Scientist: The target is a bacterial DUF4268 domain-containing protein.

Target sequence: MTKQEKYPVYFQSLIDELREQHNFTNARRPGQGKPYYAFASGTTGIKYVAGFDSKGGQVYTALGIYSKDHEKNKAIFDALEERKSEIEGRFGMQLEWYRRDDIVRSSLGLWREGDIDSDEHALATIKAWHIENLLKFKAVFTSEIQRARETLQSF

Starting minibinder: DETVVLDRDSPEYREAFEAVREQPDGIYYVSDGPTEFFSYEWDGKRVTLTLDDPFDDPDSAADDDDQ

Folding the sequences together gives this model.
């Protein structure tokens, strides 16, 4: 199987478990051959993302701040980053914070070793890691996103 | 949504094309971490590069659905 054929198999498995076992998503199908899948957060422009880095060897789980509004994205990012220590404490580990002033998108997340070309055991470990961290993102960030939005409205 | 069409002999992508020329024709999606996404179409002859915005696509749910 090619990578393009492996990604939809992997993400279908991830989506099914998140829907059936965790009530995390209403999604039914992955995109065509995409090395990532973005789950709704309940806030327009913000997604929880599971992905494989296309350079290979690494995978990520992240919160994406992906609206088309550059200034809005950076304001949301900055509001979250003001609470970085509390957020990371609740999350249980340090996160990587990517403001990326040079592009419209911002994100924050974490990485581990992994590749879509891994054997079944390694892919099951990657899947468990994606599920664990997607659930943590939702648990920690649902309230933090709402707090950030309320902060921006008071300006 | 930007589309750039490059020949396999393009100086910008010459080295990358050596690896691609052995692949089946089709559309390939790329993630460079959780902030950069794009796609390319390989037709055996040239690469058409599209800056993918996975969250602007009308076929993706824009309100509270996954993409």
């Amino acid at each position: 199987m090619t990578k393009q054929e492996k990604y939809p198999v992997y993400f279908q498995s991830l989506i099914d478990e998140l829907r059936e076992q965790h009530n995390f998503t209403n999604a039914r199908r992955p995109g065509q051959g995409k090395p990532y899948y973005a789950f709704a957060s309940g806030t327009t422009g913000i997604k929880y993302v599971a992905g494989f880095d296309s350079k290979g060897g690494q995978v990520y789980t992240a919160l994406g701040i992906y609206s088309k509004d550059h200034e809005k994205n950076k304001a949301i990012f900055d509001a979250l980053e003001e609470r970085k220590s509390e957020i990371e404490g609740r999350f249980g580990m340090q996160l990587e914070w990517y403001r990326r002033d040079d592009i419209v998108r911002s994100s924050l997340g974490l990485w581990r070793e992994g590749d879509i070309d891994s054997d079944e055991h390694a892919l099951a470990t990657i899947k468990a890691w994606h599920i664990e961290n997607l659930l943590k993102f939702k648990a920690v960030f649902t309230s933090e996103i709402q707090r950030a939005r309320e902060t921006l409205q008071s300006f | 949504d930007e589309t750039v069409v490059l020949d396999r002999d393009s100086p910008e992508y010459r080295e990358a094309f050596e690896a691609v020329r052995e692949q089946p024709d089709g559309i390939y999606y790329v993630s460079d971490g959780p902030t950069e996404f794009f796609s390319y179409e390989w037709d055996g002859k040239r690469v058409t590069l599209t800056l993918d915005d996975p969250f602007d696509d009308p076929d993706s749910a824009a309100d509270d659905d996954d993409q």

Colleague: All structures and effects on binding here are computed predictions, not measurements.

Scientist: What do Thr35→Ala and Pro54→Ile do? The binder's Thr35 hydrogen-bonds to target Arg100, and its Pro54 rests against target Tyr36.

Colleague: They are predicted to impair binding severely, leaving no reliable bound arrangement. Losing a hydroxyl or loosening a proline-stiffened loop could be responsible.

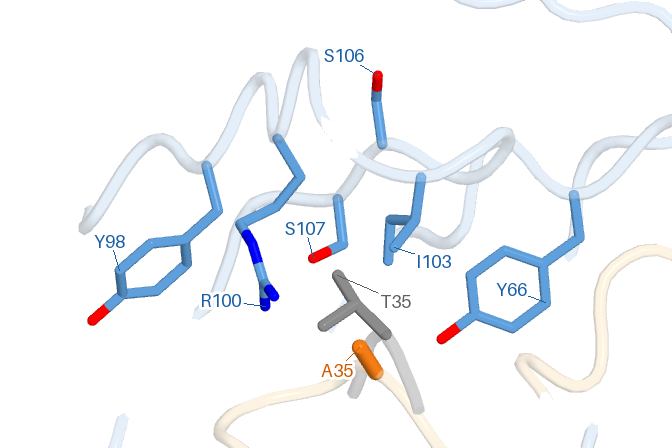
Thr35→Ala near target Arg100, Ile103 and Ser107, with the old side chain gray, the new one orange and target residues blue. These views use one predicted model apiece and draw its polar contacts as dashes; some don't hold up in repeat predictions, and the text doesn't count them.

Scientist: And Ile27→Leu with Asp65→Gly? Ile27 has no stable contact, and Asp65 grazes target Ala40 and Lys47.

Colleague: Predicted binding is essentially unchanged. Leu27 stays clear and Gly65 only brushes the target, so both seem peripheral. Neither is kept.

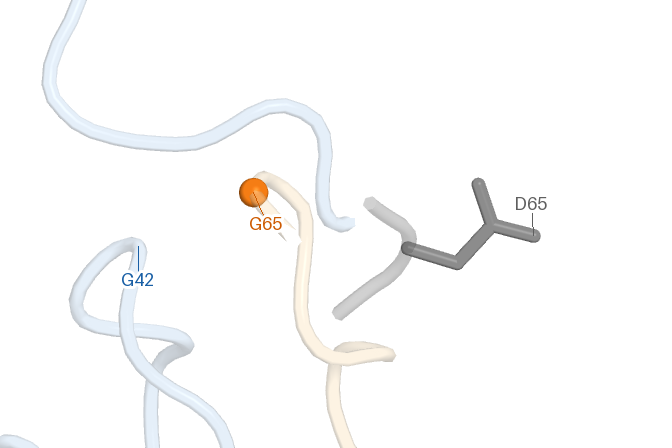
Asp65→Gly near target Gly42, with the old binder overlaid on the new pose.

Scientist: What about Glu41→Arg, at a strand position with no lasting target contact?

Colleague: It is predicted to improve binding, giving a new working design. Arg41 makes no contact either, but the binder shifts: Gln23, Glu36 and Pro54 now meet target Gln4, Ile103 and Tyr66, respectively. The benefit appears indirect.

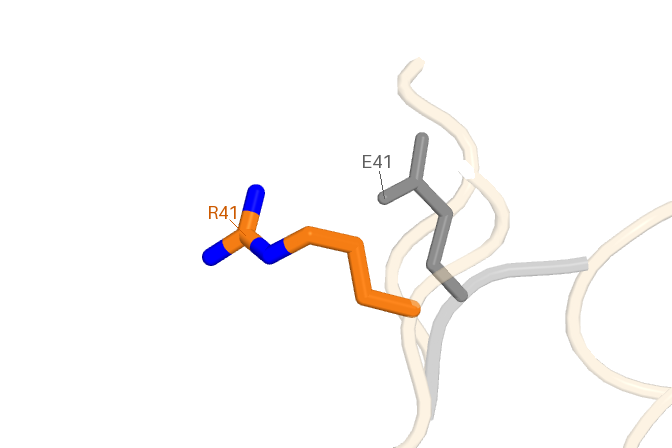
Glu41→Arg, with no target residue close enough to draw.

Scientist: Suppose we add Asp52→Leu, where the binder's backbone hydrogen-bonds to target Arg105.

Colleague: That is predicted to impair binding and is dropped. The backbone bond survives, so the contacts offer no explanation.

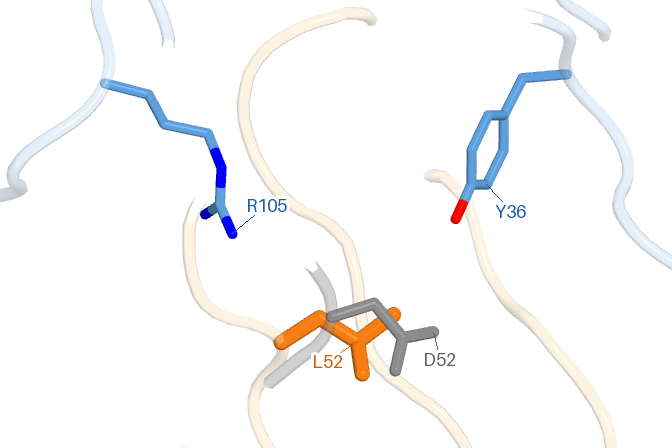
Asp52→Leu beside target Tyr36 and Arg105.

Scientist: How about Tyr29→Phe with Asp64→Ala? Tyr29 lies along target Gln32, Gly33 and Lys34, and its backbone bonds to target Gln4. Asp64 has no steady partner.

Colleague: The pair is predicted to impair binding sharply. Phe29 keeps the packing, but it and Gln23 both lose target Gln4. That may matter, though neither substitution can be singled out.

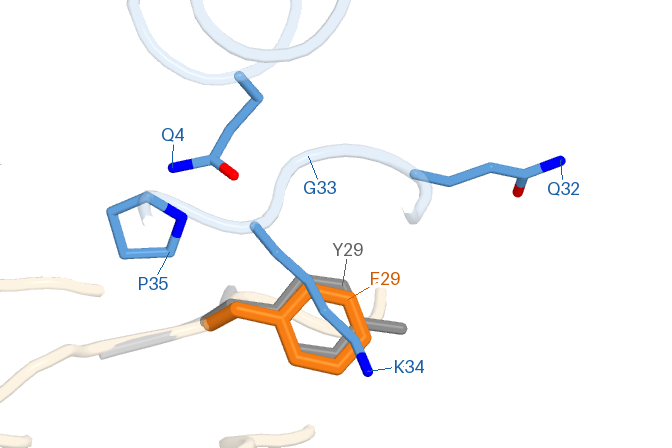
Tyr29→Phe near target Gln4, Gln32, Gly33 and Lys34.

Scientist: Pro24→Asn with Glu36→Leu? Pro24 sits off the interface, while Glu36 forms a salt bridge with target Arg100 and touches target Ile103.

Colleague: Binding is predicted to stay about level, and the working design stands. Neither new residue holds a target contact, suggesting the salt bridge is dispensable.

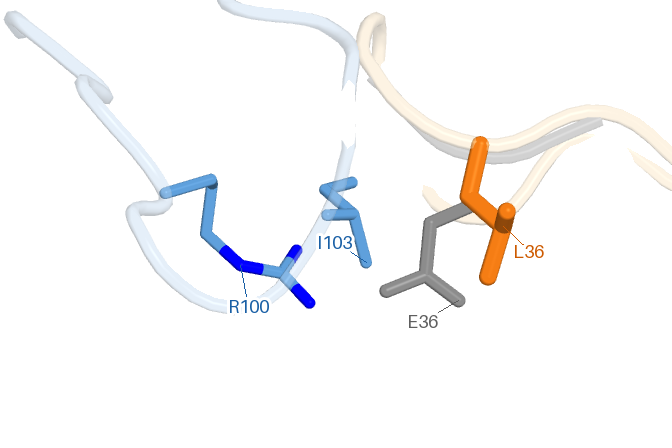
Glu36→Leu near target Arg100 and Ile103.

Scientist: What if Asp52→Leu comes with Phe55→Leu? Asp52 has its backbone bond to target Arg105, and Phe55 nestles against target Gly45, Lys47 and Tyr66.

Colleague: Together they are predicted to improve binding, and both join the working design. The leucines keep the same partners. Since Asp52→Leu alone was unfavorable, the smaller side chain at 55 probably fits better, either by itself or in concert with Leu52.

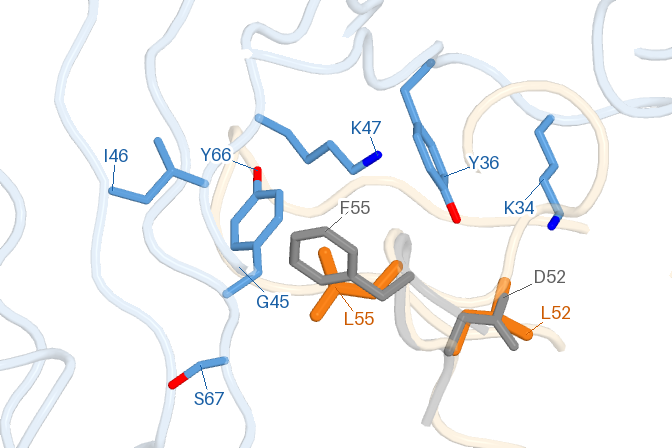
Phe55→Leu and Asp52→Leu near target Tyr36, Gly45, Lys47 and Tyr66.

Scientist: Next, Thr35→Ile with Glu36→Lys? Thr35 now touches target Ile103 and Arg105 and hydrogen-bonds to target Ser107. Glu36 pairs with target Arg100.

Colleague: They are predicted to impair binding greatly. Ile35 still packs but lacks a hydroxyl for Ser107, and Lys36 puts a positive charge beside Arg100. Since leucine was tolerated at 36, repulsion is a likelier cost than the missing bridge.

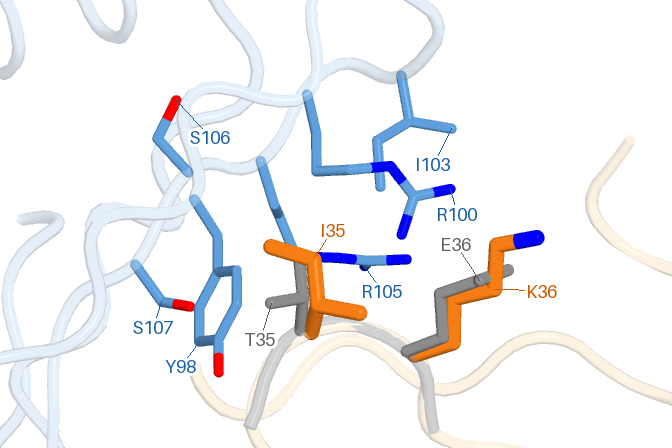
Thr35→Ile and Glu36→Lys near target Arg100, Ile103, Arg105 and Ser107.

Scientist: And Thr35→Val with Asp53→Asn? Thr35 bonds to target Ser107, and the binder's Asp53 forms a salt bridge with target Lys68.

Colleague: This design is predicted to impair binding. Valine mimics threonine's shape without its hydroxyl, while Asn53 trades the bridge for a bond to target Tyr66's backbone. Either could cost something, as could the accompanying loss of bonds to target Gln4.

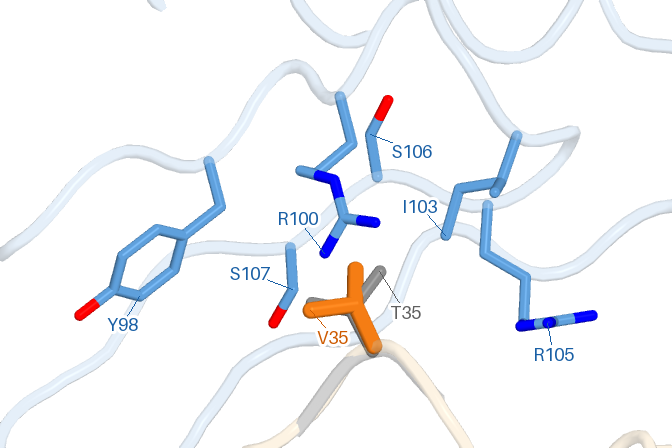
Thr35→Val among target Arg100, Ile103, Arg105, Ser106 and Ser107.

Scientist: What of Glu36→Arg with Asp59→His? Glu36 pairs with target Arg100. Asp59 touches target Arg29, and its backbone bonds to target Tyr37.

Colleague: The prediction is that they impair binding heavily. His59 keeps its backbone bond but moves to target Pro30 and Gly31. Arg36 faces Arg100, again suggesting repulsion, though His59 may contribute.

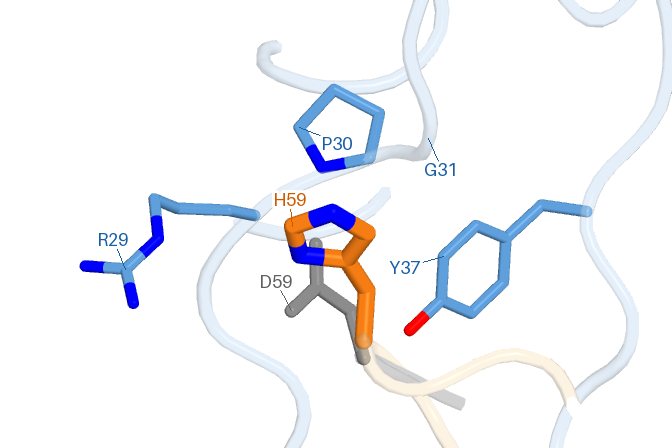
Asp59→His near target Arg29, Pro30, Gly31 and Tyr37.

Scientist: Consider Val30→Gly with Asp64→Glu. Val30 leans on target Ser54, and Asp64 now on target Ala40.

Colleague: These are predicted to impair binding by a wide margin. Gly30 hardly reaches the target, Glu64 loses Ala40, and the bonds to target Gln4 disappear. Glycine may destabilize the binder's strand, but its effect isn't isolated.

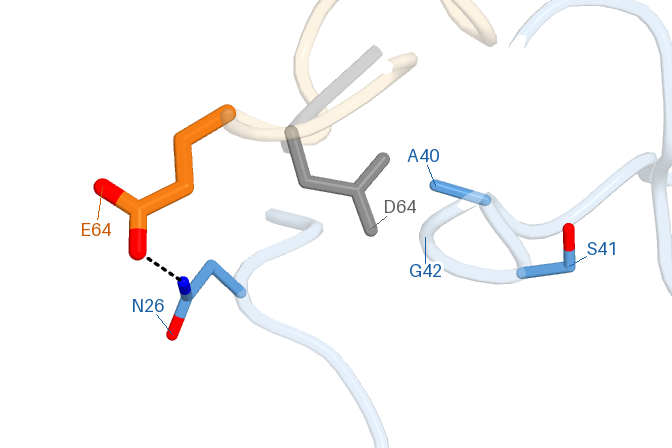
Asp64→Glu near target Asn26, Ala40, Ser41 and Gly42.

Scientist: Asp32→Glu with Asp63→Asn? Asp32 sits near the like-charged target Asp53. Asp63 hydrogen-bonds to target Thr25 and touches target Ala40.

Colleague: Little change in binding is predicted, so neither stays. Glu32 only skims the target, Asn63 finds target Ala27 and Tyr37, and the binder's Thr35 switches its bond from target Ser107 to Arg100. These exchanges may balance out.

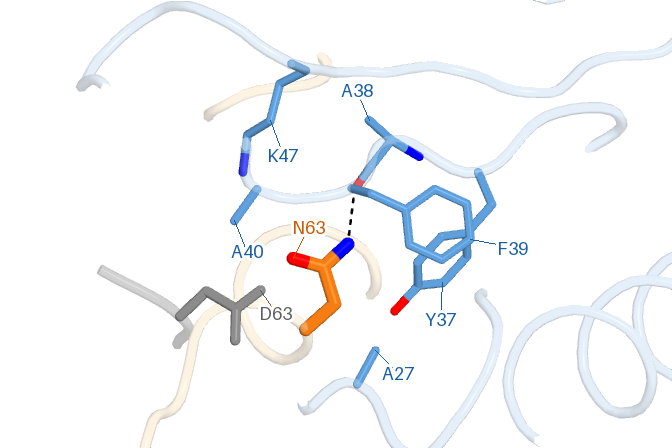
Asp63→Asn near target Ala27, Tyr37 and Ala40, with the old binder overlaid on the new pose.

Scientist: How do Ile27→Lys and Pro54→His fare? Ile27's backbone now bonds to target Gln4, and Pro54 lies against target Tyr66.

Colleague: They are predicted to impair binding. Lys27 loses its contact, His54 merely grazes Tyr66, and the binder's Asp53 loses target Lys68. Proline may hold this loop in shape, though Lys27 could equally be the cause.

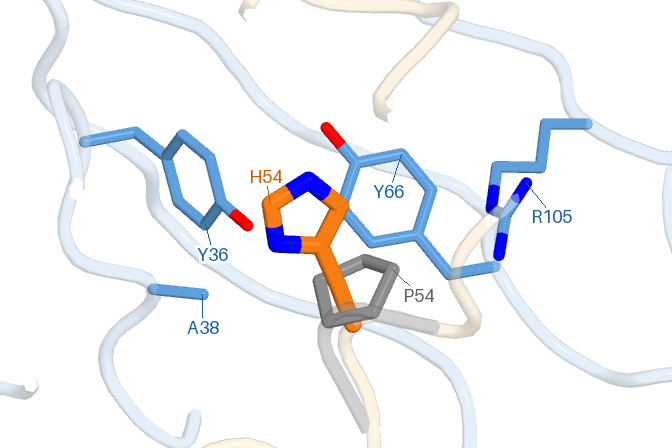
Pro54→His near target Tyr36, Tyr66 and Arg105.

Scientist: And Tyr29→Phe with Asp64→Glu? Tyr29 contacts target Gln4, Gly33 and Lys34, and Asp64 contacts target Ala40.

Colleague: This combination is predicted to impair binding steeply. Phe29 keeps its packing but loses the Gln4 bond, and Glu64 leaves Ala40. Both substitutions have appeared in other unfavorable pairs, so either or both may be costly.

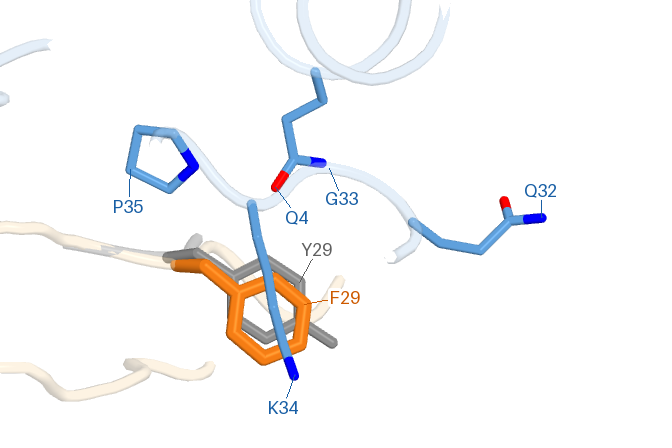
Tyr29→Phe beside target Gln4, Gly33 and Lys34.

Scientist: What does Asp32→Gln do alone, given Asp32's closeness to target Asp53?

Colleague: It is predicted to leave binding much the same and isn't kept. Gln32 scarcely meets Asp53. Removing the charge brings no gain, so that repulsion is probably minor.

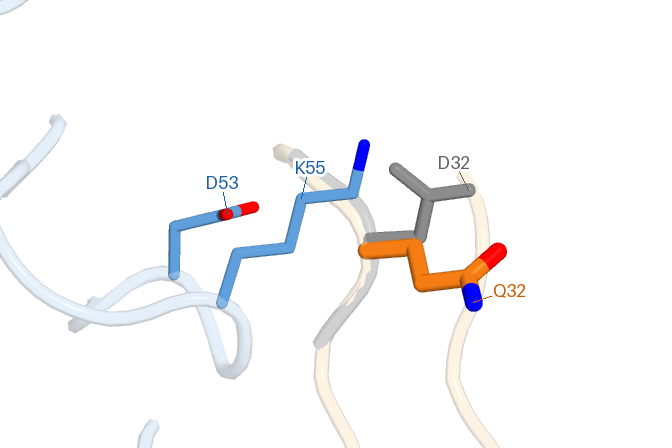
Asp32→Gln near target Asp53 and Lys55.

Scientist: Gln23→Ile with Ser60→Leu? Gln23 hydrogen-bonds to target Gln4, and Ser60 to target Ala38's backbone.

Colleague: They are predicted to impair binding drastically. Ile23 loses contact, and Leu60 settles against target Tyr36. Neither side chain can hydrogen-bond, and the new packing apparently doesn't compensate.

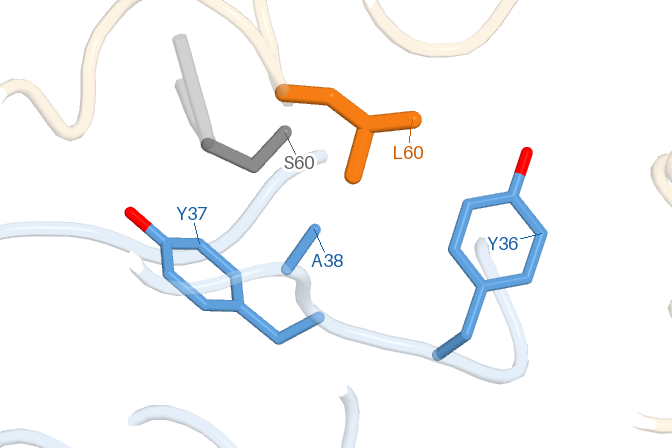
Ser60→Leu near target Tyr36, Tyr37 and Ala38, with the old binder overlaid on the new pose.

Scientist: What about Val30→Thr with Leu49→Lys? Val30 touches target Ser54, while Leu49 has no stable target contact.

Colleague: This pair is predicted to improve binding and is carried forward. Thr30 still touches Ser54, and Lys49 stays clear. The binder's Ser31, Leu51 and Asp59 gain target Pro35, Arg105 and Gly31, respectively, while Glu36 loses its salt bridge. Threonine keeps valine's strand-friendly branching and may suit the polar neighbor, but neither substitution earns separate credit.

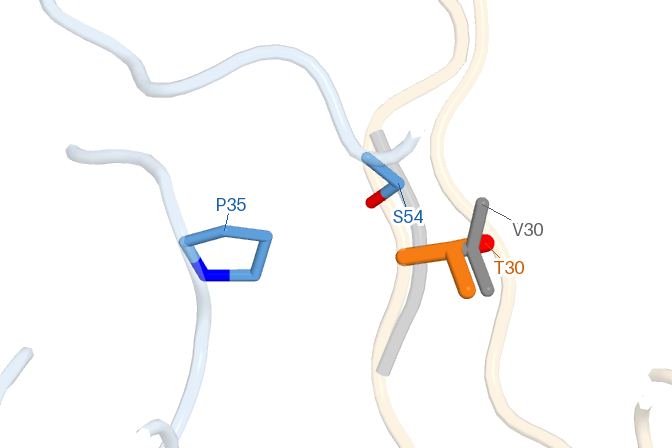
Val30→Thr near target Pro35 and Ser54.

Scientist: Which design is best overall?

Colleague: That one, carrying Val30→Thr, Glu41→Arg, Leu49→Lys, Asp52→Leu and Phe55→Leu. It is predicted to bind far better than the start, with a confidently modelled interface.

Final sequence: DETVVLDRDSPEYREAFEAVREQPDGIYYTSDGPTEFFSYRWDGKRVTKTLLDPLDDPDSAADDDDQ

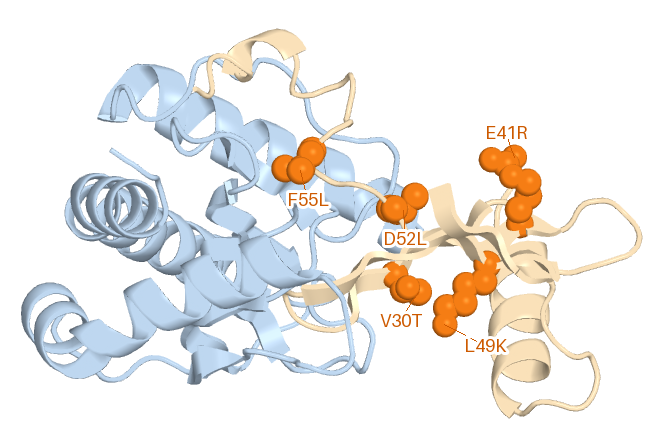
The final complex, with the target pale blue, the binder pale orange and side chains differing from the start as orange spheres.

Scientist: So what does this target want from a binder?

Colleague: The predictions favor a strand leading into a snug turn. The binder's Ser31 bonds to target Ser54 and Tyr60, and Pro34 sits among target Tyr60, Ala62, Tyr98, Ser107 and Trp111. The aromatic Phe37 meets target Tyr36 and Tyr66. Those three positions were never varied, so their importance is inferred from contacts.

Nearby, the predictions favor branched side chains at binder position 30, threonine's hydroxyl at 35, proline at 54, and leucine at 55 together with Leu52. They also favor keeping Gln23, Ile27 and Tyr29 engaged with target Gln4, along with polar Ser60 and Asp64. Position 32 tolerates glutamate or glutamine, and Arg41 helps from outside the interface.

They disfavor a positive charge at 36 beside target Arg100, glycine at 30, and nonpolar replacements for the hydrogen-bonding side chains at 23, 35 and 60. Most of this evidence comes from paired substitutions, so individual preferences remain tentative.